# Binder notes: the arginine-rich face of a holo-ACP synthase

An arginine stands out at this site. It sits on a helix of the target with two more arginines close by, among greasy and aromatic side chains, so a binder here has to satisfy positive charge and cover nonpolar surface at once. The target is the holo-[acyl-carrier-protein] synthase from an unclassified Candidatus Bipolaricaulota, an enzyme of the family that loads acyl carrier protein with its phosphopantetheine arm. The binder is a 63-residue minibinder. Structures and outcomes here are all computed, not measured, and real binding may differ.

Target sequence: MGHYKGGKAADCPLSRIGVDLVEVKRIHELLERYGDRFLQRFFSPAEVSYALAVPSPLREERLAARFAAKEAFIKALGKTVPLREVQVLKGERGAPSLEFRGKRYPVSLSHTRDLAVAVVLIPPGRSA

Starting binder sequence: NDEFALFLYKLGDPDDPEGFRIFDRVLEDYLDDPDGDSEASMRDFVRRAARATEEYLRRKRRQ

This is the structural model for those sequences.
Amino acid sequence: MGHYKGGKAADCPLSRIGVDLVEVKRIHELLERYGDRFLQRFFSPAEVSYALAVPSPLREERLAARFAAKEAFIKALGKTVPLREVQVLKGERGAPSLEFRGKRYPVSLSHTRDLAVAVVLIPPGRSA
Amino acid sequence: NDEFALFLYKLGDPDDPEGFRIFDRVLEDYLDDPDGDSEASMRDFVRRAARATEEYLRRKRRQ
């Protein structure tokens, strides 16, 4: 059994995968304490509108899912970027879409009342 | 990099007030940074968050 040896992040021949979990209660606490400052720093206007369209606790579940996706993306990317620039938007068919600097990346989201999980894939080739 | 994601998740533990306070200080500085939407400010935030996390975990291991 050999360990597969790919190149560095810029030349990796394999897909890069990020996964992250976010507690919904943590998002609630951040909203209570920081309000709009938290929202504006970490989420795009479109993401904020999407989350605020529903009441608590669904609001916090939406935010937690987006936050998990953003963190999963920077894990897969291997590079720190401002999280509000990493957008998770709802596509025409309702499936989530992750977009960063004009490029789209596969993302899958799931959640319970307590936890949100996101998986992000950066396909082989040049990354963002 | 991965420290940022792990830091927010781990320090988000609602049952650990000390971890929460350490994160809050670093977060408030980032939220108040007028250049906070820049990559430089985000890198600084992540670096400081990682250091605070390491100090916190060191203290927890001694206890």
């Amino acid at each position: 059994m050999g360990h597969y040896k790919g190149g560095k992040a810029a030349d990796c021949p394999l897909s890069r995968i990020g996964v992250d979990l976010v507690e919904v209660k943590r998002i609630h606490e951040l909203l209570e304490r920081y309000g709009d400052r938290f929202l504006q720093r970490f989420f795009s206007p479109a993401e904020v509108s999407y989350a605020l369209a529903v009441p608590s606790p669904l609001r916090e579940e939406r935010l937690a899912a987006r936050f998990a996706a953003k963190e999963a993306f920077i894990k897969a990317l291997g590079k720190t970027v401002p999280l509000r620039e990493v957008q998770v938007l709802k596509g025409e068919r309702g499936a989530p879409s992750l977009e960063f600097r004009g490029k789209r990346y596969p993302v899958s989201l799931s959640h319970t009342r307590d936890l949100a999980v996101a998986v992000v894939l950066i396909p082989p080739g040049r990354s963002a | 990099n991965d420290e940022f994601a792990l830091f927010l998740y781990k320090l988000g533990d609602p049952d650990d007030p000390e971890g929460f306070r350490i994160f809050d200080r670093v977060l408030e500085d980032y939220l108040d940074d007028p250049d906070g939407d820049s990559e430089a400010s985000m890198r600084d935030f992540v670096r400081r968050a990682a250091r605070a996390t390491e100090e916190y975990l060191r203290r927890k291991r001694r206890q």

The arginine is Arg41 of the target. In the starting model, the binder's Asp37 forms a salt bridge with it, the backbones of Tyr30 and Asp33 hydrogen-bond to it, and Leu31 packs against it. Nearby, binder helix 3 lays Met42 over the target's Thr80 to Leu83 stretch, and helix 1 reaches Ile74 and Glu71. Each trial below is compared with the baseline, meaning the best design so far.

## Trial 1: E39D

Glu39 is on binder helix 3. It packs on the target's Pro82 and forms a salt bridge with Arg101. The edit keeps the negative charge on a shorter side chain.

Within the binder, the E39D change is predicted not to alter its affinity for the target appreciably. The baseline stays as it is. Asp39 keeps the salt bridge with Arg101 but loses the packing on Pro82 and sits close to Glu85, a like charge. The retained bridge probably offsets these small costs.

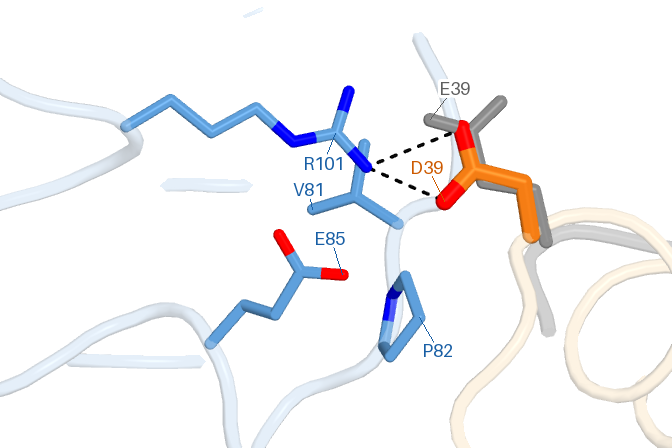
E39D, with the old side chain gray, the new one orange and the target's Val81, Pro82, Glu85 and Arg101 blue. Each close-up shows one of several predicted models, with close polar atoms joined by dashes; the text goes by what most predictions agree on, which may be fewer bonds.

## Trial 2: F4W

Phe4, on binder helix 1, packs on the target's Ile74 and Leu83. The edit swaps one aromatic side chain for a larger one.

It would seem that F4W leaves predicted affinity for the target about where it was, and the baseline is unchanged. Trp4 still packs on Ile74 but trades Leu83 for Lys75 and Gly78. One nonpolar contact surface likely stands in for another.

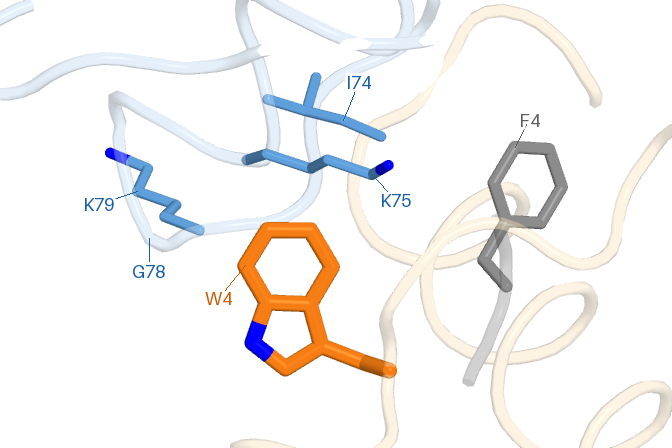
F4W, with the old binder laid onto the new pose, beside the target's Ile74, Lys75, Gly78 and Lys79.

## Trial 3: D13N and D24L

Two edits come together. Asp13, in a loop, has no steady contact with the target. Asp24, on helix 2, packs on Arg33, forms a salt bridge with it and hydrogen-bonds to Tyr34.

Looked at D13N with D24L today. Predicted call: the pair enhances binding, and it becomes the new baseline. Asn13 still has no steady contact, while Leu24 packs on Arg33 and Tyr34. Elsewhere, Phe4 gains packing on Gly78 and Lys79, and Leu11 on Phe67. Leucine may suit the nonpolar parts of Arg33 and Tyr34 well enough to outweigh the lost bridge, but the two edits are not separated, so neither gets the credit.

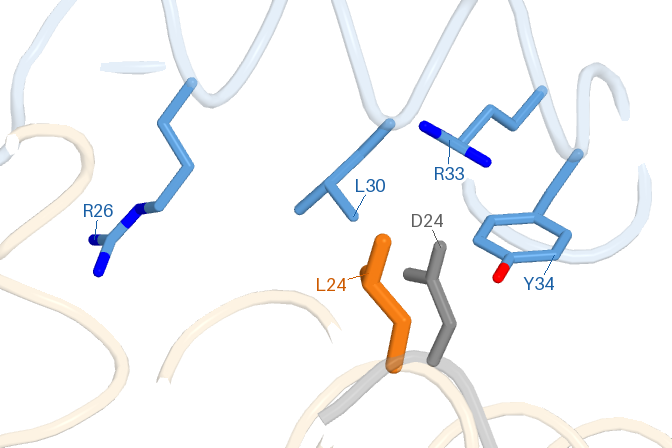
D24L beside the target's Arg26, Leu30, Arg33 and Tyr34.

## Trial 4: M42S

Met42, on helix 3, packs on a run of four target residues: Thr80, Val81, Pro82 and Leu83. The edit puts a small polar side chain there.

Within the binder, the M42S change is predicted to decrease its affinity for the target by a large margin. The baseline holds. Ser42 only grazes Thr80, Val81 and Pro82, and its contact with Leu83 is gone. The likely reason is lost nonpolar bulk over a largely nonpolar patch.

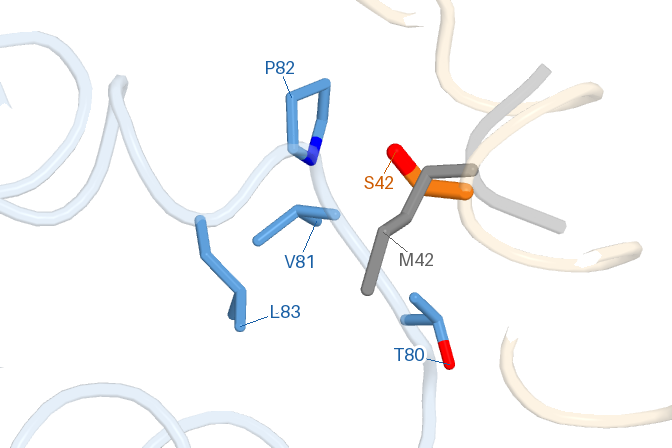
M42S beside the target's Thr80, Val81, Pro82 and Leu83.

## Trial 5: D37E

Asp37 lies in the loop before helix 3 and forms salt bridges with the target's Arg41 and Arg84. The edit keeps the charge and lengthens the side chain.

It would seem that D37E leaves predicted affinity for the target much lower, so the baseline stays. The model no longer settles on a reliable placement for the binder, and no new contacts can be read. Since the charge is the same, the extra length is the likely problem.

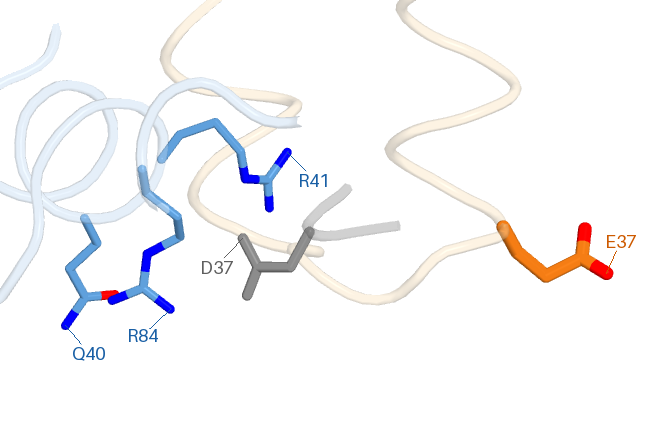
D37E, with the variant laid onto the earlier design's pose, beside the target's Gln40, Arg41 and Arg84.

## Trial 6: L27F

Leu27, on helix 2, packs on the target's Tyr34 and Phe42. The edit brings in a bulkier aromatic ring.

Looked at L27F today. Predicted call: reduces binding, plainly though not drastically. The baseline is kept. Phe27 touches more of the target, packing on Leu30, Tyr34, Phe38 and Phe42, but the whole pose shifts. Leu8 gains Phe67, Pro14 gains Glu29 and Phe23 gains Leu30, while Phe4 loses Ile74, Gly78 and Lys79. The larger ring may push the binder off its earlier seat, at helix 1's expense.

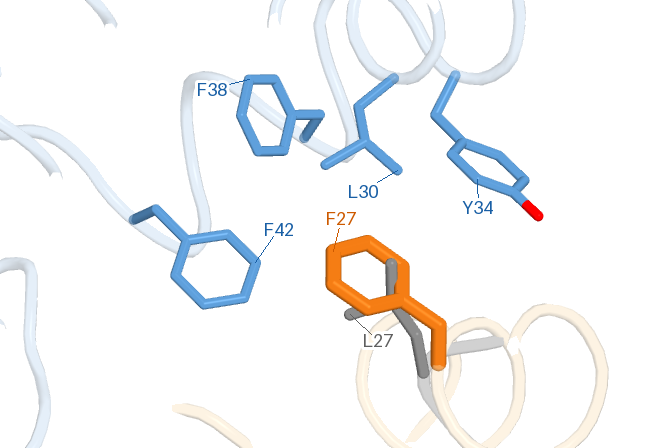
L27F beside the target's Leu30, Tyr34, Phe38 and Phe42.

## Trial 7: D33N

Asp33 sits in the loop after helix 2, where its backbone hydrogen-bonds to the target's Arg41. The edit removes the side chain's negative charge and keeps its size nearly the same.

Within the binder, the D33N change is predicted to decrease its affinity for the target, and the baseline stands. Asn33 makes the same backbone hydrogen bond, so the listed contacts do not explain the drop. Losing a negative charge close to an arginine may be what counts.

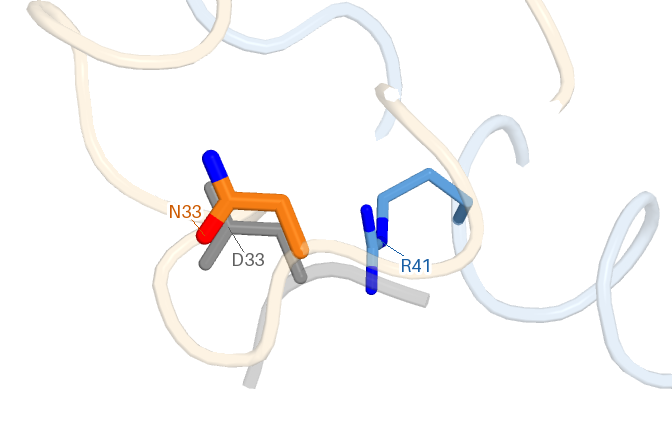
D33N beside the target's Arg41.

## Trial 8: R43H

Arg43, on helix 3, comes only lightly against the target's Thr80. The edit replaces a long charged side chain with a shorter ring.

It would seem that R43H leaves predicted affinity for the target roughly where it was. The baseline does not change. His43 packs more firmly on Thr80, but one modest contact at the edge probably adds little.

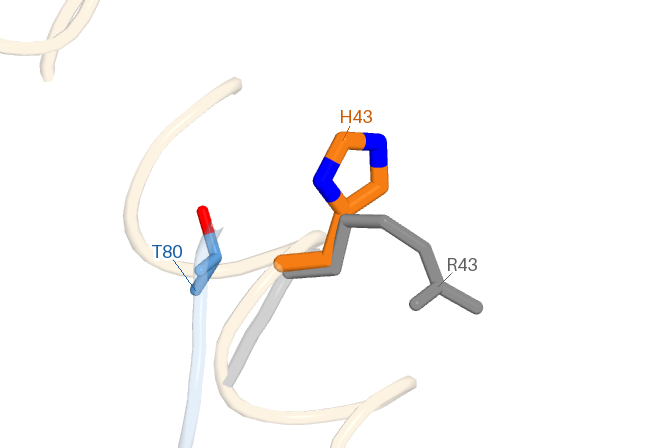
R43H beside the target's Thr80.

## Trial 9: F4L

Position 4 comes up again, now in the D13N and D24L background. Here Phe4 packs on the target's Ile74, Gly78, Lys79 and Thr80. The edit replaces the ring with a smaller nonpolar side chain.

Looked at F4L today. Predicted call: enhances binding, and F4L joins the baseline. Leu4 keeps Ile74 and Gly78 but gives up Lys79 and Thr80, and Asp37 loses its salt bridge with Arg84. Fewer contacts with a better result means the contact list does not explain the gain.

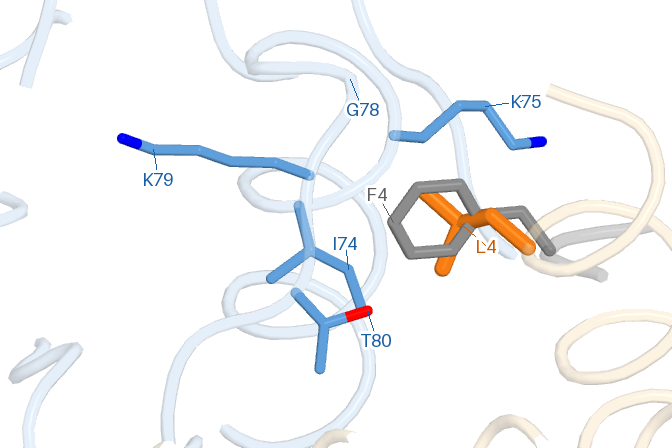
F4L beside the target's Ile74, Lys75, Gly78, Lys79 and Thr80.

## Trial 10: Y9R and M42Y

Tyr9, on helix 1, has no steady contact with the target. Met42 still packs on Thr80, Val81, Pro82 and Leu83. The first edit adds a positive charge, the second an aromatic ring with a hydroxyl.

Within the binder, the combined Y9R and M42Y change is predicted to decrease its affinity for the target sharply. The baseline remains. The model finds no dependable placement for this variant, so there are no new contacts to read, and the pair alone cannot say which edit is at fault.

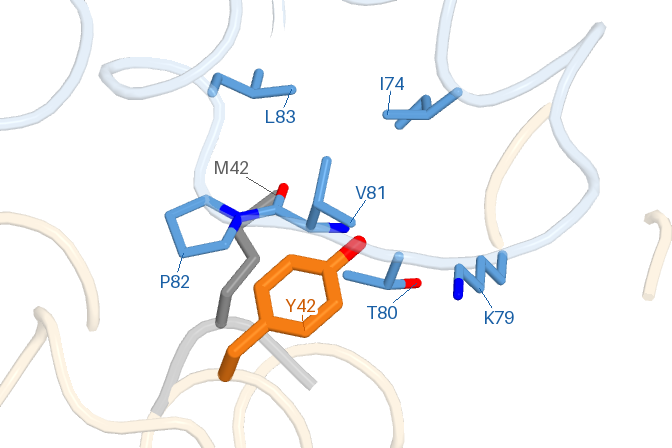
M42Y, with the variant laid onto the earlier design's pose, beside the target's Ile74, Lys79, Thr80, Val81, Pro82 and Leu83.

## Trial 11: N1W and V46S

Asn1, in the loop at the start of the binder, has no steady contact in the current baseline. Val46, on helix 3, packs on the target's Thr80. One edit adds a large aromatic side chain, the other a small polar one.

It would seem that N1W with V46S leaves predicted affinity for the target far lower, and the baseline is retained. Trp1 finds no steady contact and Ser46 merely brushes Thr80. Leu4 also loses Gly78, Leu8 loses Lys75 and Pro14 loses Glu23. Weaker nonpolar contact from position 46 may contribute, but the two edits are not separated.

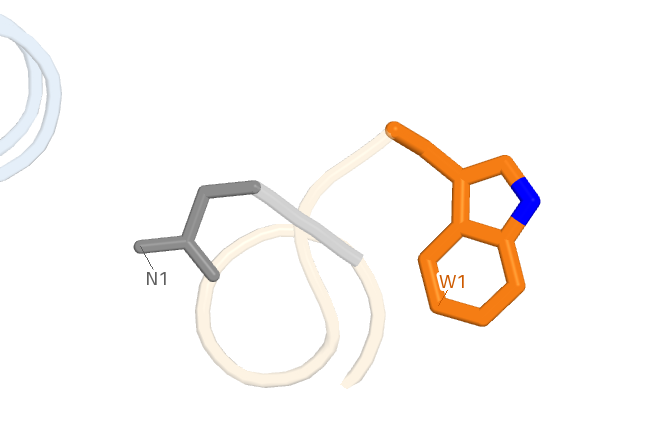
N1W, with the old binder laid onto the new pose; no target residue is close enough to be drawn.

## Trial 12: M42Y

This is the second edit of trial 10 on its own. Met42 packs on Thr80, Val81, Pro82 and Leu83 of the target.

Looked at M42Y today. Predicted call: reduces binding, by a large margin. The baseline stays put. Again the model cannot place the binder with any assurance. M42Y is therefore enough by itself to cause a large predicted loss. A rigid, more polar ring probably does not replace methionine's flexible nonpolar chain here.

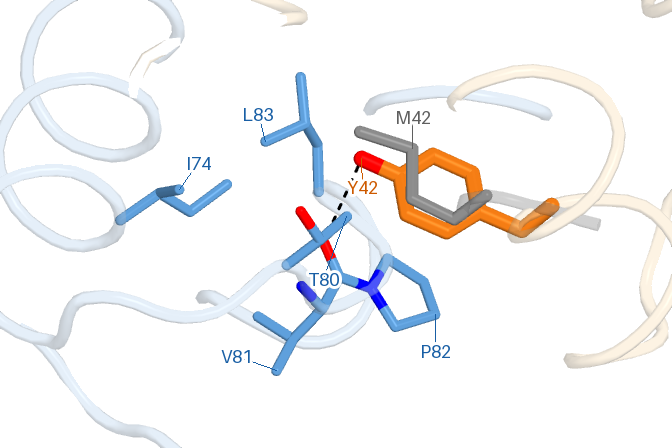
M42Y beside the target's Ile74, Thr80, Val81, Pro82 and Leu83.

## Trial 13: L31R

Leu31, on helix 2, packs on the target's Tyr34, Arg37 and Arg41. The edit swaps a nonpolar side chain for a positively charged one.

Within the binder, the L31R change is predicted to decrease its affinity for the target greatly, leaving the baseline as it was. No trustworthy pose emerges. A positive charge facing two arginines likely meets repulsion, and the nonpolar packing goes with it.

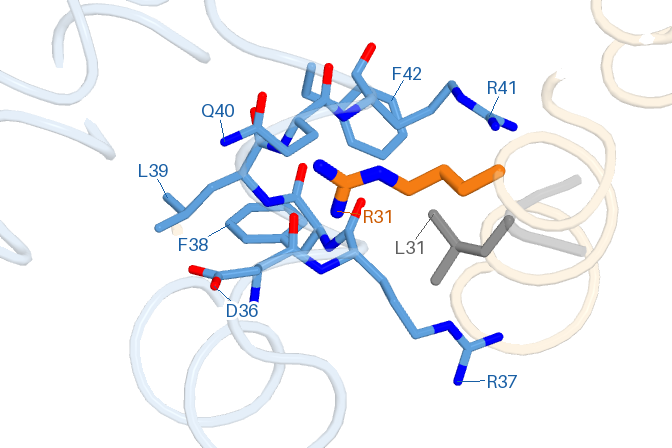
L31R, with the variant laid onto the earlier design's pose, beside the target's Asp36, Arg37, Phe38, Leu39, Gln40, Arg41 and Phe42.

## Trial 14: G36Y

Gly36 lies in the loop next to Asp37 and only skims the target's Arg41. The edit places a large aromatic side chain where there was none.

It would seem that G36Y leaves predicted affinity for the target much lower. The baseline carries on unchanged. The model is unsure where the binder sits, so no contacts are available. The added bulk probably does not fit in this tight part of the interface.

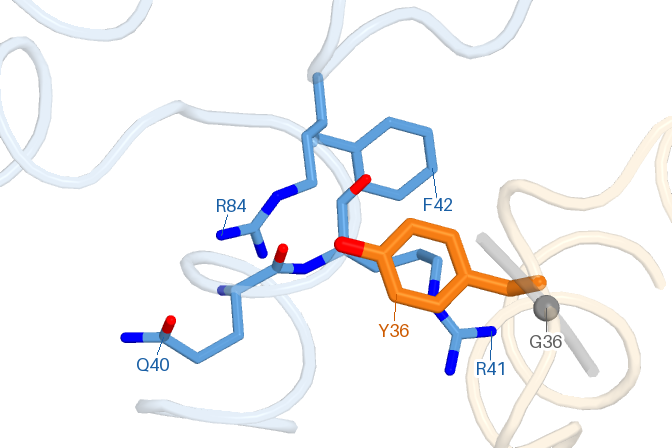
G36Y, with the variant laid onto the earlier design's pose, beside the target's Gln40, Arg41, Phe42 and Arg84.

## Trial 15: Y9R

This is the first edit of trial 10 on its own. Tyr9, on helix 1, has no steady contact with the target.

Looked at Y9R today. Predicted call: enhances binding, and Y9R enters the baseline. Arg9 makes no steady contact either. The changes are in the loop that follows: Gly12's backbone hydrogen-bonds to Arg26, Asp15 forms a salt bridge with Lys25, and Pro14 packs on Glu29 instead of Glu23. These new contacts may account for the gain, but how Arg9 brings them about is not clear.

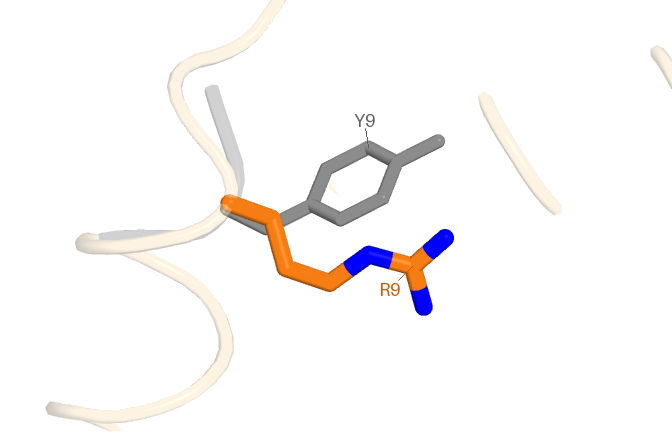
Y9R; no target residue is close enough to be drawn.

## Trial 16: F7Y and M42L

Phe7, on helix 1, lies lightly against the target's Glu71 and Ile74. Met42 packs on Thr80, Val81, Pro82 and Leu83. The first edit adds a hydroxyl, while the second keeps a nonpolar side chain but changes its shape.

Within the binder, the paired F7Y and M42L change is predicted to decrease its affinity for the target strongly. The baseline is not replaced. The binder's position is left unresolved, and nothing here shows which edit does the harm.

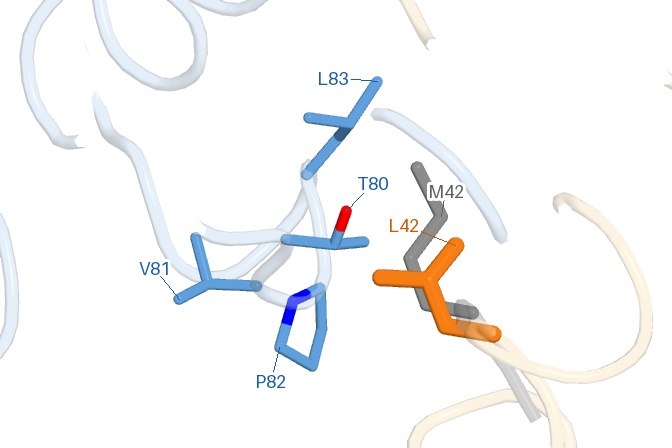
M42L beside the target's Thr80, Val81, Pro82 and Leu83.

## Trial 17: F7R

Phe7 again, with its light touch on Glu71 and Ile74. This edit replaces the nonpolar ring with a positive charge.

It would seem that F7R leaves predicted affinity for the target far lower, and the baseline persists. The model gives no reliable pose. Contacts this light do not explain so large a loss; a charge in place of a greasy ring may upset the binder's own packing.

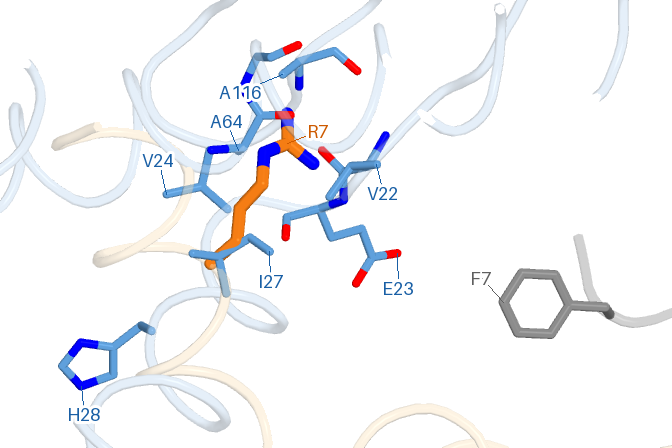
F7R, with the variant laid onto the earlier design's pose, beside the target's Val22, Glu23, Val24, Ile27, His28, Ala64, Ala65 and Ala116.

## Trial 18: K10E

Lys10, in the loop after helix 1, forms salt bridges with the target's Asp20 and Glu71. Its side chain also hydrogen-bonds to the backbone of Leu21 and packs on Val22. The edit reverses its charge.

Looked at K10E today. Predicted call: reduces binding, and heavily. The baseline is untouched. The binder can no longer be placed with confidence. A negative charge facing Asp20 and Glu71 likely turns two attractions into repulsions.

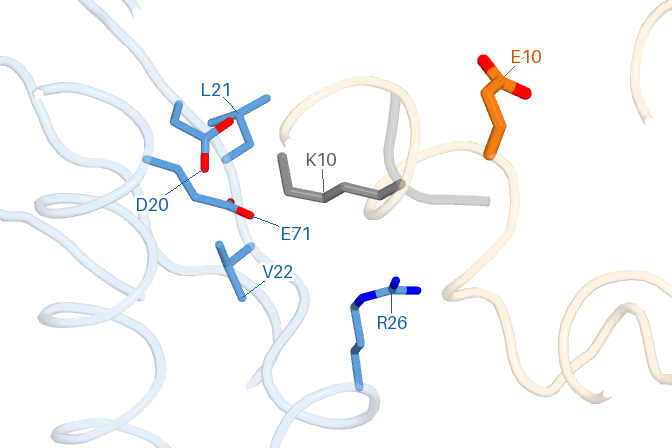
K10E, with the variant laid onto the earlier design's pose, beside the target's Asp20, Leu21, Val22, Arg26 and Glu71.

## Trial 19: V46I

Val46, on helix 3, packs on the target's Thr80. The edit makes this nonpolar side chain slightly larger.

Within the binder, the V46I change is predicted to decrease its affinity for the target. The baseline keeps its place. Ile46 still packs on Thr80, and Asp37 even regains a salt bridge with Arg84, so the contacts do not explain the loss.

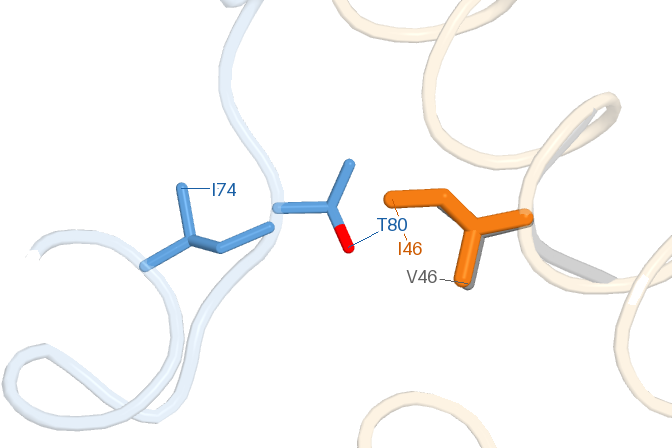
V46I beside the target's Ile74 and Thr80.

## The final design

The best design is the baseline set by Y9R. It carries D13N, D24L, F4L and Y9R, and is predicted to bind far better than the start, through an interface the model places with confidence.

Final binder sequence: NDELALFLRKLGNPDDPEGFRIFLRVLEDYLDDPDGDSEASMRDFVRRAARATEEYLRRKRRQ

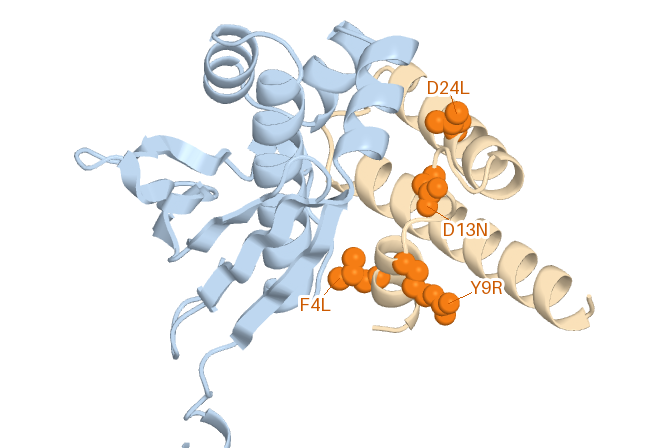
The whole final complex, with the target pale blue, the binder pale orange and the side chains that differ from the start as orange spheres.

## What this target wants from a binder

Around Arg41, the predictions favor a short acid at position 37 and an unchanged Asp33. Glutamate at 37 is modelled as far worse, and asparagine at 33 as worse. Leu31 should stay nonpolar rather than become arginine, and Gly36 should not take on a tyrosine's bulk. Leucine at 27 is preferred to phenylalanine, which gains contacts but shifts the pose.

Over Thr80 to Leu83, methionine at 42 is the safest choice: serine and tyrosine each bring a large predicted loss. Leucine is less certain, because it was tried only alongside F7Y. Valine at 46 is favored over isoleucine, while serine there was tested only with N1W.

At the Asp20 and Glu71 end, position 10 needs a positive charge. Phe7 is best left alone; arginine there is predicted to be very damaging, though tyrosine's own effect is unresolved. Leucine at 4 and arginine at 9 are favored, even though direct contacts explain neither gain. Leucine at 24 looks promising against Arg33 and Tyr34, with the caution that it arrived together with D13N.

Some positions are forgiving. Aspartate serves about as well as glutamate at 39, where the bridge to Arg101 survives, and histidine about as well as arginine at 43. Overall, the predictions favor matching charge with the right side-chain length, keeping nonpolar residues over the greasy patches, and not treating a longer contact list as proof of a better binder.